# A nanobody against a TetR C-terminal domain protein

The target is a TetR C-terminal (Proteobacteria type) domain-containing transcriptional regulator from the Terrabacteria group.

Target sequence: MNTAAANETPAEQIKYIALGALEDVRRQPEVFRFYLNLFTQPKLDPVVAKYSKMLMDEQARQFEVQTEMFKKLGVKNPRKRSLYFSSTLQGIMLMFSTYPDNFPLEEVKAQIIEEFCCL

Starting nanobody, numbered sequentially along the chain: QVQLQESGGGLVQPGGSLRLSCAASGFNFRPYAMGWFRQAPGKEREFVAASNRVSGSTNYADSVKGRFTISTDNAKNTVYLQMNSLNSGDTAVYYCAAASFYGILPDTAKSYTYWGQGTQVTVSS

Predicted complex (target, then binder):
Amino acid sequence: MNTAAANETPAEQIKYIALGALEDVRRQPEVFRFYLNLFTQPKLDPVVAKYSKMLMDEQARQFEVQTEMFKKLGVKNPRKRSLYFSSTLQGIMLMFSTYPDNFPLEEVKAQIIEEFCCL
Amino acid sequence: QVQLQESGGGLVQPGGSLRLSCAASGFNFRPYAMGWFRQAPGKEREFVAASNRVSGSTNYADSVKGRFTISTDNAKNTVYLQMNSLNSGDTAVYYCAAASFYGILPDTAKSYTYWGQGTQVTVSS
């Protein structure tokens, strides 16, 4: 694993995952919707199945690195906490990408950081 | 401001080598992936190579496999593209790109949020 974040605390690493994802969805919500559509389609088309598997494999590798951040943070069940964080983050991204004018992104961003990075 | 700055382009004879560099600055976070795309005159921008900082994976376009090598210096937030055995088909503007999305498709330009200005590589006899 590349060590560009080696000087950051686990809490900062988790915070930066949320900040990066939410900034990208704010700037280009259509990109998140593209990946969501790819990920949720039936896998009948071989081209769709191939790219969906590539995406799933990359996400699995990245999820293992994220789970280690929670382990280093000292949470009771790092894998469950990491899953909950990812589910919450993707839910926020979904809500903003579909209802940008009516979703209080800055307030919810502060909330997810407080929930997951200060324990 | 997030900035990507390419360097190392130039004129080279067929069979020659060049090393491109891309320095990233102004990031309040660390990108998950960095990569290279290229665009020849009159053609669409195409994927060349990518390195995923989080997963550790590398990916190459078939047309450059075995000739090009992507590498990173994470302490400097820099990605490199070593290009060997260059031919006229490699003539293009080479763009550095970076992504902060979780779990992206590395060969898809839409995956990349940040782009450099490009550096020209010309292979001529």

Every structure and outcome here is a computed prediction, not a laboratory measurement.

## CDR1 and CDR3

We begin with three swaps in the binder: Phe29Asn in CDR1, Asn52Gly in CDR2 and Tyr114Glu in CDR3. The old residues have no contacts we can trust, because the starting design has no reliable placement on the target. The calculation disfavors this variant. It is not placed reliably either, so contacts cannot explain the difference, and the starting design remains our incumbent.

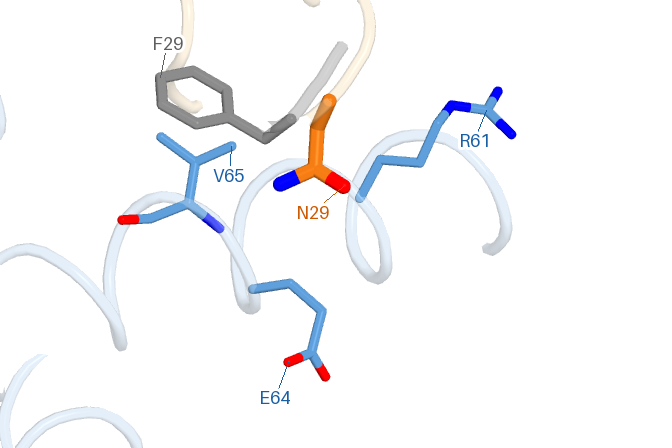
Phe29Asn near target Arg61, Glu64 and Val65, with the old binder laid onto the new pose; old side chains are gray, new ones orange and target residues blue. The close-ups each come from a single predicted structure, whose polar contacts are dashed; only those that persist from model to model count as bonds in the text.

Now take two of those positions again, with Phe29Tyr and Tyr114Gln. This variant is predicted to stabilize the complex, and it becomes the incumbent. We now have a pose to read: Tyr29 lies against the target's Leu19, Gly20 and Glu23, while Gln114 grazes target Arg27. Glycine leaves room on a helix for a flat ring, and tyrosine's hydroxyl may suit the polar surroundings, though either swap could be responsible.

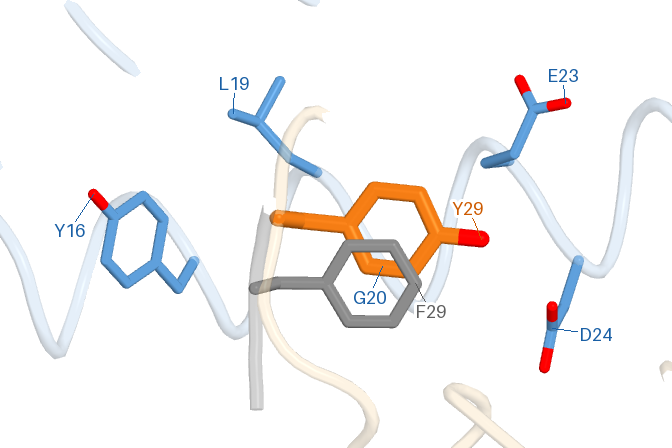
Phe29Tyr beside target Tyr16, Leu19, Gly20, Glu23 and Asp24.

Next come Tyr29Phe, Tyr102Phe and Ile104Leu. Tyr29 has the contacts we just saw; in CDR3, Tyr102 rests on target Gln62, and Ile104 brushes target Tyr35, Leu55 and Glu58. Conservative as they look, these swaps are disfavored by the calculation, and the pose becomes uncertain. One of the lost hydroxyls may matter, but we cannot say which.

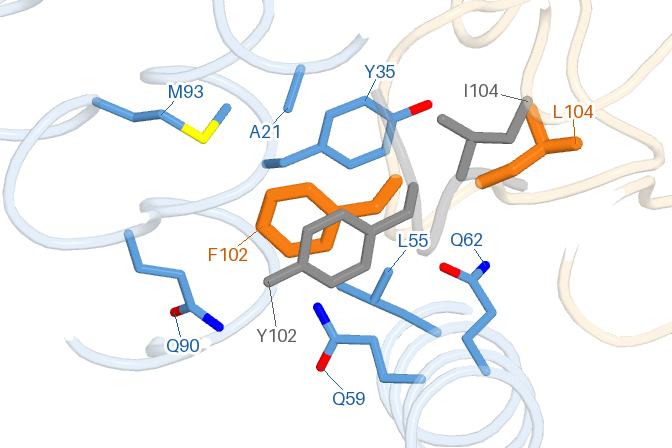
Tyr102Phe and Ile104Leu, with target residues including Tyr35, Leu55, Gln62 and Gln90.

## The arginines of CDR1 and CDR2

Binder Arg30 and Arg53 both form salt bridges with the target's Glu8, and Lys110 in CDR3 leans on target Phe34. What happens with Arg30Tyr, Arg53Lys and Lys110Val? The prediction is a less stable complex, with no dependable pose. Lysine keeps a charge at 53, but the variant sheds two positive charges overall, plausibly weakening the attraction to Glu8.

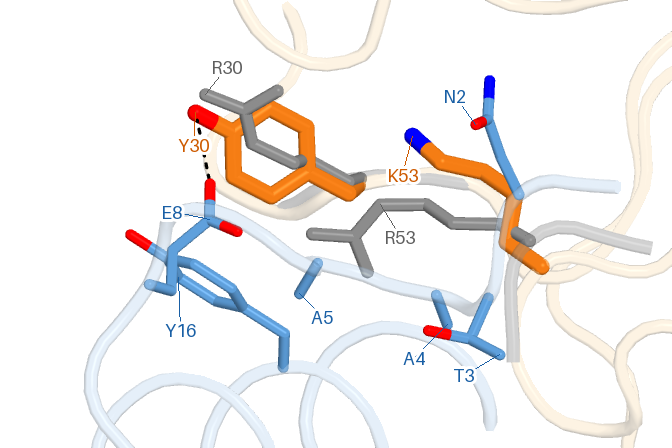
Arg30Tyr and Arg53Lys near target Ala4, Ala5, Glu8 and Tyr16.

Arg30Ile with Arg53Val changes only the two partners of target Glu8. This variant is also disfavored by the calculation, and again the binder finds no settled position. Short hydrocarbon side chains cannot form salt bridges, so we can infer that at least one arginine helps to hold this edge.

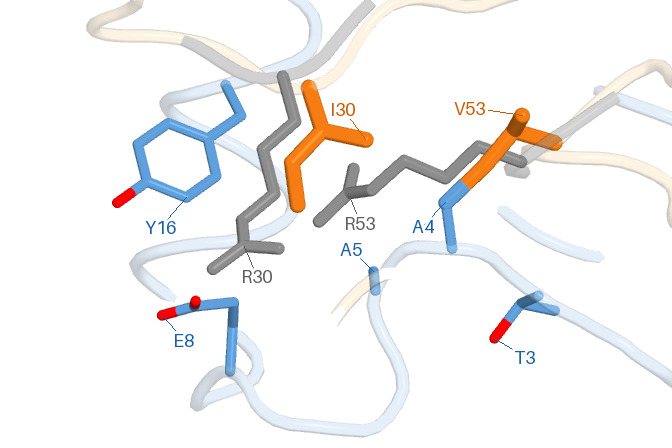
Arg30Ile and Arg53Val near target Thr3, Ala5, Glu8 and Tyr16.

## Along CDR3

Consider Ile104Lys and Leu105Phe. Ile104 touches the target only lightly, whereas Leu105 nestles among target Tyr35, Tyr51, Met54 and Leu55, its backbone hydrogen-bonded to Tyr35. The pair is predicted to destabilize the complex, and no trustworthy pose emerges. A charge beside this hydrophobic patch may be costly, or a rigid ring may not fit where leucine does.

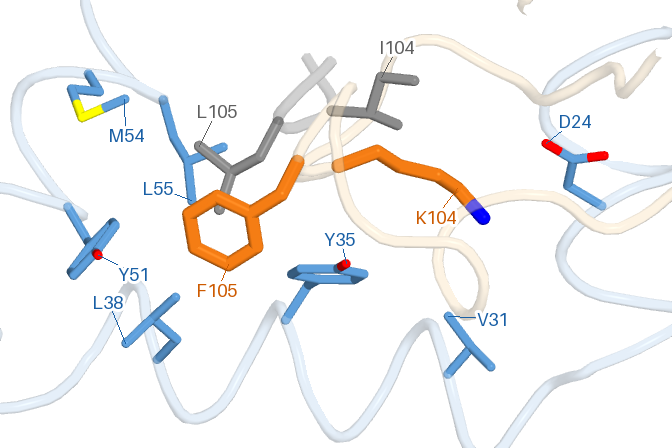
Leu105Phe and Ile104Lys, with target residues including Tyr35, Tyr51, Met54 and Leu55.

We turn to Tyr32Arg in CDR1, together with Gly103Ser and Thr113Ser. Tyr32 only skims target Gln62, and Gly103 skims target Leu55, Glu58, Gln59 and Gln62. Thr113 hydrogen-bonds to target Asp24 and, through its backbone, to Gln28, packing against both. The calculation strongly favors this variant, and all three swaps carry forward.

Arg32 now hydrogen-bonds to target Gln62. Ser113 keeps both of threonine's bonds and adds a backbone bond to target Arg27, while Ser103 makes only glancing contacts. Elsewhere, binder Ser57 gains a bond to target Arg61, and Tyr102 stops packing on Gln62. The added hydrogen bonds are a likely reason for the gain, but no single swap can claim it.

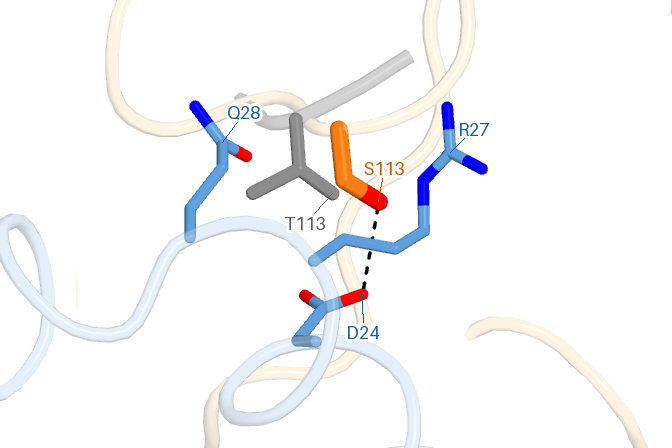
Thr113Ser beside target Asp24, Arg27 and Gln28.

In this new incumbent, Tyr102 lies against target Gln59 and bonds through its backbone to Gln62, while Thr108 just reaches target Tyr35. We try Tyr102Asp and Thr108Leu. The complex is predicted to be much less stable. Asp102 finds a hydrogen bond to target Gln90 and Leu108 meets target Tyr51, but binder Ile104 loses its packing on Tyr35, and Asn74 its contact with target Ala5. A small charged group may be a poor substitute for the ring, although Leu108 is equally a suspect.

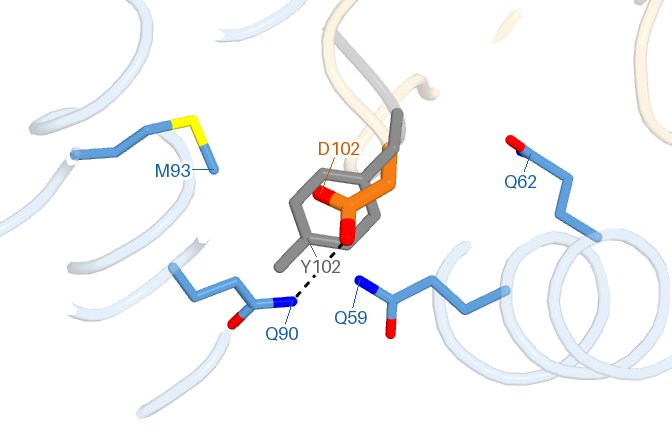
Tyr102Asp among target Gln59, Gln62, Gln90 and Met93.

The next variant combines Arg32Ala, Thr58Ile and Ser113Tyr. Arg32 bonds to target Gln62, Ser113 bonds to target Asp24, Arg27 and Gln28, and Thr58 in CDR2 has no consistent partner. This combination is disfavored by the calculation. Neither Ala32 nor Ile58 holds a contact, and Tyr113 trades its hydrogen bonds for packing on target Asp24, Gln28 and Val31. The pose shifts, and binder Tyr29, Phe101 and Leu105 lose contacts with target Tyr16, Phe32 and Tyr35, respectively. Perhaps the bulky ring displaces the binder, or perhaps the lost hydrogen bonds were keeping it aligned.

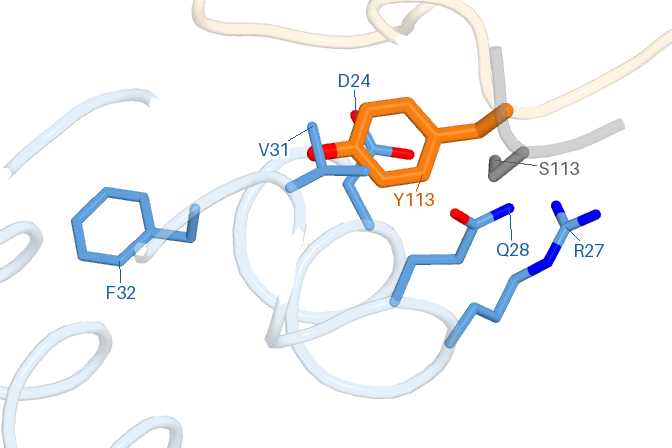
Ser113Tyr beside target Asp24, Arg27, Gln28, Val31 and Phe32.

Now pair Ile104Leu with Thr108Leu. Both old residues meet target Tyr35, Ile104 firmly and Thr108 faintly. The variant is predicted to destabilize the complex substantially. Leu104 only brushes target Tyr35, Leu55 and Glu58, while Leu108 presses on target Phe34 and Tyr51. Both variants with Leu108 loosen the contact between position 104 and Tyr35, which suggests that extra bulk at 108 props the loop away.

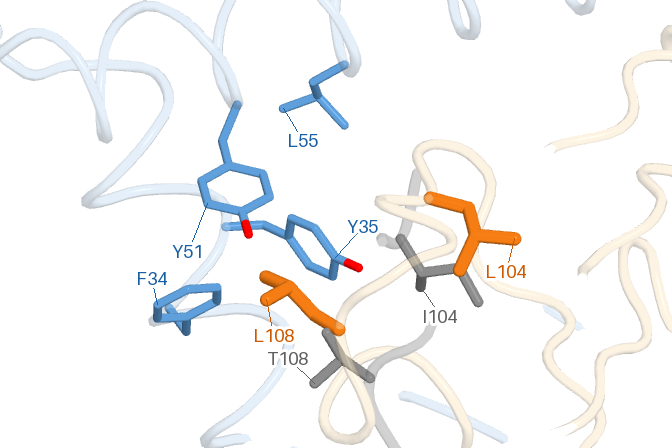
Ile104Leu and Thr108Leu near target Phe34, Tyr35, Tyr51 and Leu55.

## CDR2 and the middle of CDR3

Here the swaps are Arg53His, Ser55Tyr and Ala99Tyr. Arg53 pairs with target Glu8; Ser55 hydrogen-bonds to target Glu58 and sits against Arg61 and Gln62; Ala99 grazes target Asp24. The calculation disfavors them by a wide margin.

His53 loses the salt bridge and merely brushes target Ala5, and Tyr99 adds nothing. Tyr55 spreads over target Ile17, Gln62 and Val65 and makes a backbone bond to Arg61, and binder Val54 also reaches Ile17. But the bonds from binder Ser55 and Asn52 to Glu58 disappear, as do Arg32's bond to Gln62 and Tyr29's packing on target Tyr16. The new packing apparently cannot repay the lost polar contacts.

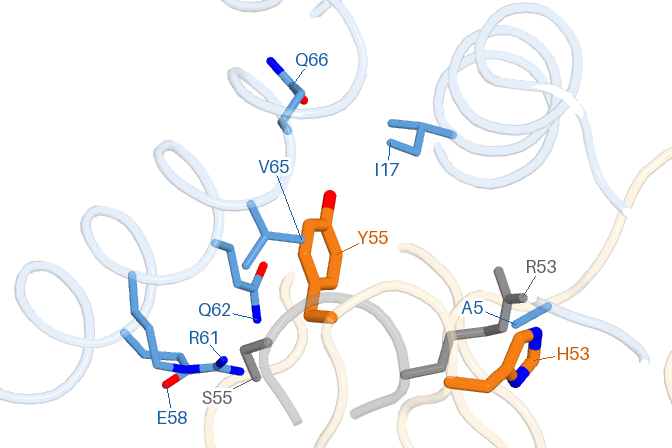
Ser55Tyr and Arg53His, with target residues including Ala5, Ile17, Glu58, Arg61 and Gln62.

What about Phe101Gly with Tyr102Asp? Phe101 sits among target Asp24, Val25, Phe32, Tyr35 and Met93, with a backbone bond to Asp24, and Tyr102 contacts target Gln59 and Gln62. A large loss of stability is predicted. Gly101 keeps only the backbone bond, and Asp102 bonds to target Gln59 and Gln90. Binder Asn52, Ser103 and Lys110 pick up contacts, but Arg32 loses target Gln62, and both Ile104's packing and Leu105's bond on target Tyr35 go. Removing both rings probably leaves a largely hydrophobic pocket empty, and glycine may slacken the loop.

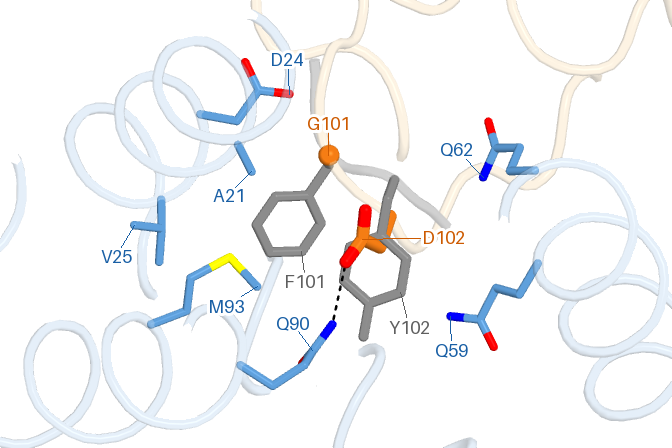
Tyr102Asp and Phe101Gly, with target residues including Asp24, Val25, Gln59, Gln90 and Met93.

We stay at that pocket with Phe101Arg, joined by Tyr29Phe and Ser103Pro. Tyr29 covers target Tyr16, Leu19, Gly20 and Glu23, and Ser103 lightly touches target Tyr35, Phe39, Leu55 and Gln59. This variant is heavily disfavored by the calculation and cannot be placed with confidence. Burying a charge in the pocket is a plausible cause, though proline's rigid backbone or the missing hydroxyl at 29 could contribute.

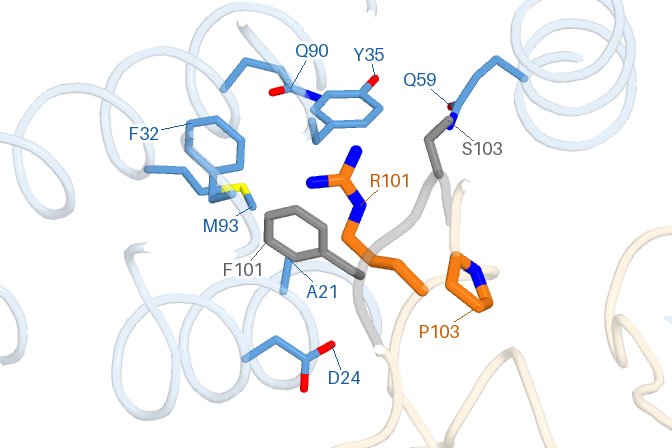
Phe101Arg and Ser103Pro, with target residues including Asp24, Phe32, Tyr35, Gln59 and Met93.

## The end of CDR1 and its partner loops

Arg32Tyr and Gln114Tyr restore two starting residues, accompanied by Ala99Ser. Arg32 bonds to target Gln62, while Ala99 and Gln114 skim target Asp24 and Arg27, respectively. Together the swaps are predicted to destabilize the complex greatly. Tyr32 lies on target Ile17 and bonds to its backbone, Tyr114 packs against Arg27, Ser99 still only skims Asp24, and binder Ser113 gains a bond to target Gln28. With so much gained, the contacts explain the result poorly; the one clear loss is the bond to Gln62.

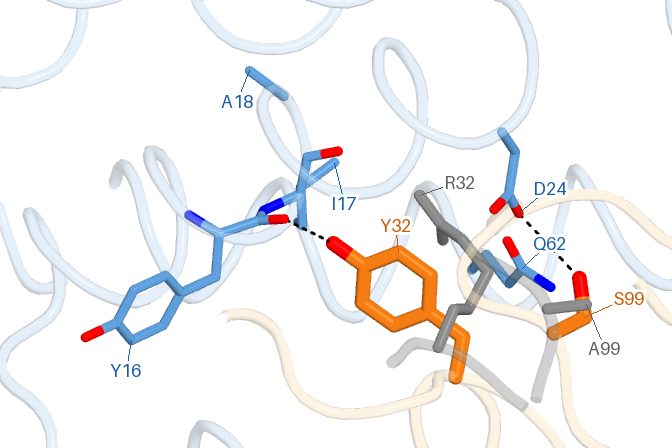
Arg32Tyr and Ala99Ser near target Tyr16, Ile17, Asp24 and Gln62.

Then we have Ala33Ile, Val54Ile and Ile104Leu, one in each CDR. Ala33 has no lasting target contact, Val54 rests on target Gln62 and Val65, and Ile104 on target Tyr35. The calculation favors this variant, making it the incumbent.

Ile54 keeps valine's contacts and extends to target Ile17 and Met69, so its extra carbon may fill a hydrophobic gap. Ile33 makes no steady contact. Leu104 stays on Tyr35, so leucine is tolerated in this setting, adding to our suspicion of Leu108 earlier. Binder Asn52 gains a bond to Gln62 and Ser113 packs on target Gln28, while Ser55 and Ser57 lose target Arg61 and Asn74 loses target Ala5. Again, the credit belongs to the set.

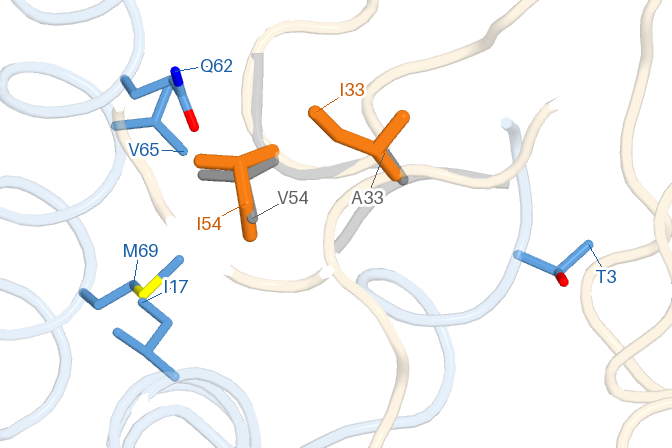
Val54Ile and Ala33Ile, with target residues including Ile17, Gln62, Val65 and Met69.

## The interface as a whole

That incumbent is our best design, strongly favored over the start and modelled with a confident interface. It carries Phe29Tyr, Tyr32Arg, Ala33Ile, Val54Ile, Gly103Ser, Ile104Leu, Thr113Ser and Tyr114Gln.

Final sequence: QVQLQESGGGLVQPGGSLRLSCAASGFNYRPRIMGWFRQAPGKEREFVAASNRISGSTNYADSVKGRFTISTDNAKNTVYLQMNSLNSGDTAVYYCAAASFYSLLPDTAKSYSQWGQGTQVTVSS

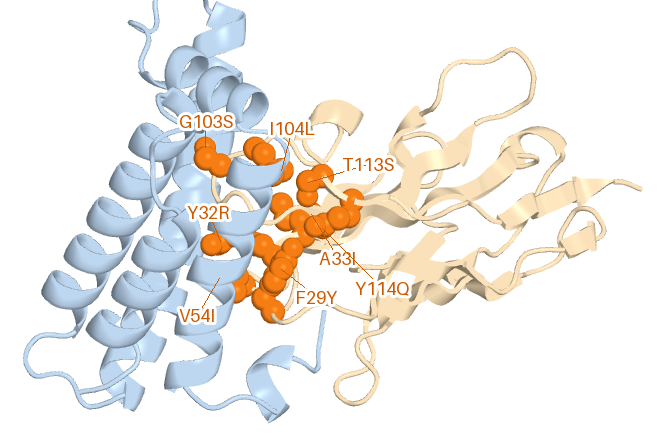
The whole final complex, with the target pale blue, the binder pale orange and side chains that differ from the start as orange spheres.

So what does this target want? Remembering that the swaps came in groups, the predictions favor a hydrophobic center supplied by CDR3: Phe101 against target Val25, Val31, Phe32 and Met93, Tyr102 against target Gln59 and Gln90, and aliphatic residues at 104 and 105 on the patch around target Tyr35. To the sides, they favor Tyr29 over target Gly20 and Ile54 near target Ile17, Val65 and Met69.

Around that packing, they favor polar partners: arginines at 30 and 53 for target Glu8, Arg32 for target Gln62, the small Asn52, Ser55 and Ser57 for target Glu58, and Ser113 for target Asp24. They disfavor variants that strip the rings from 101 and 102, put charge at 101, 102 or 104, remove the arginines, or add bulk at 55, 105, 108 or 113. In these models, extra packing seems to help only when the existing polar network largely survives.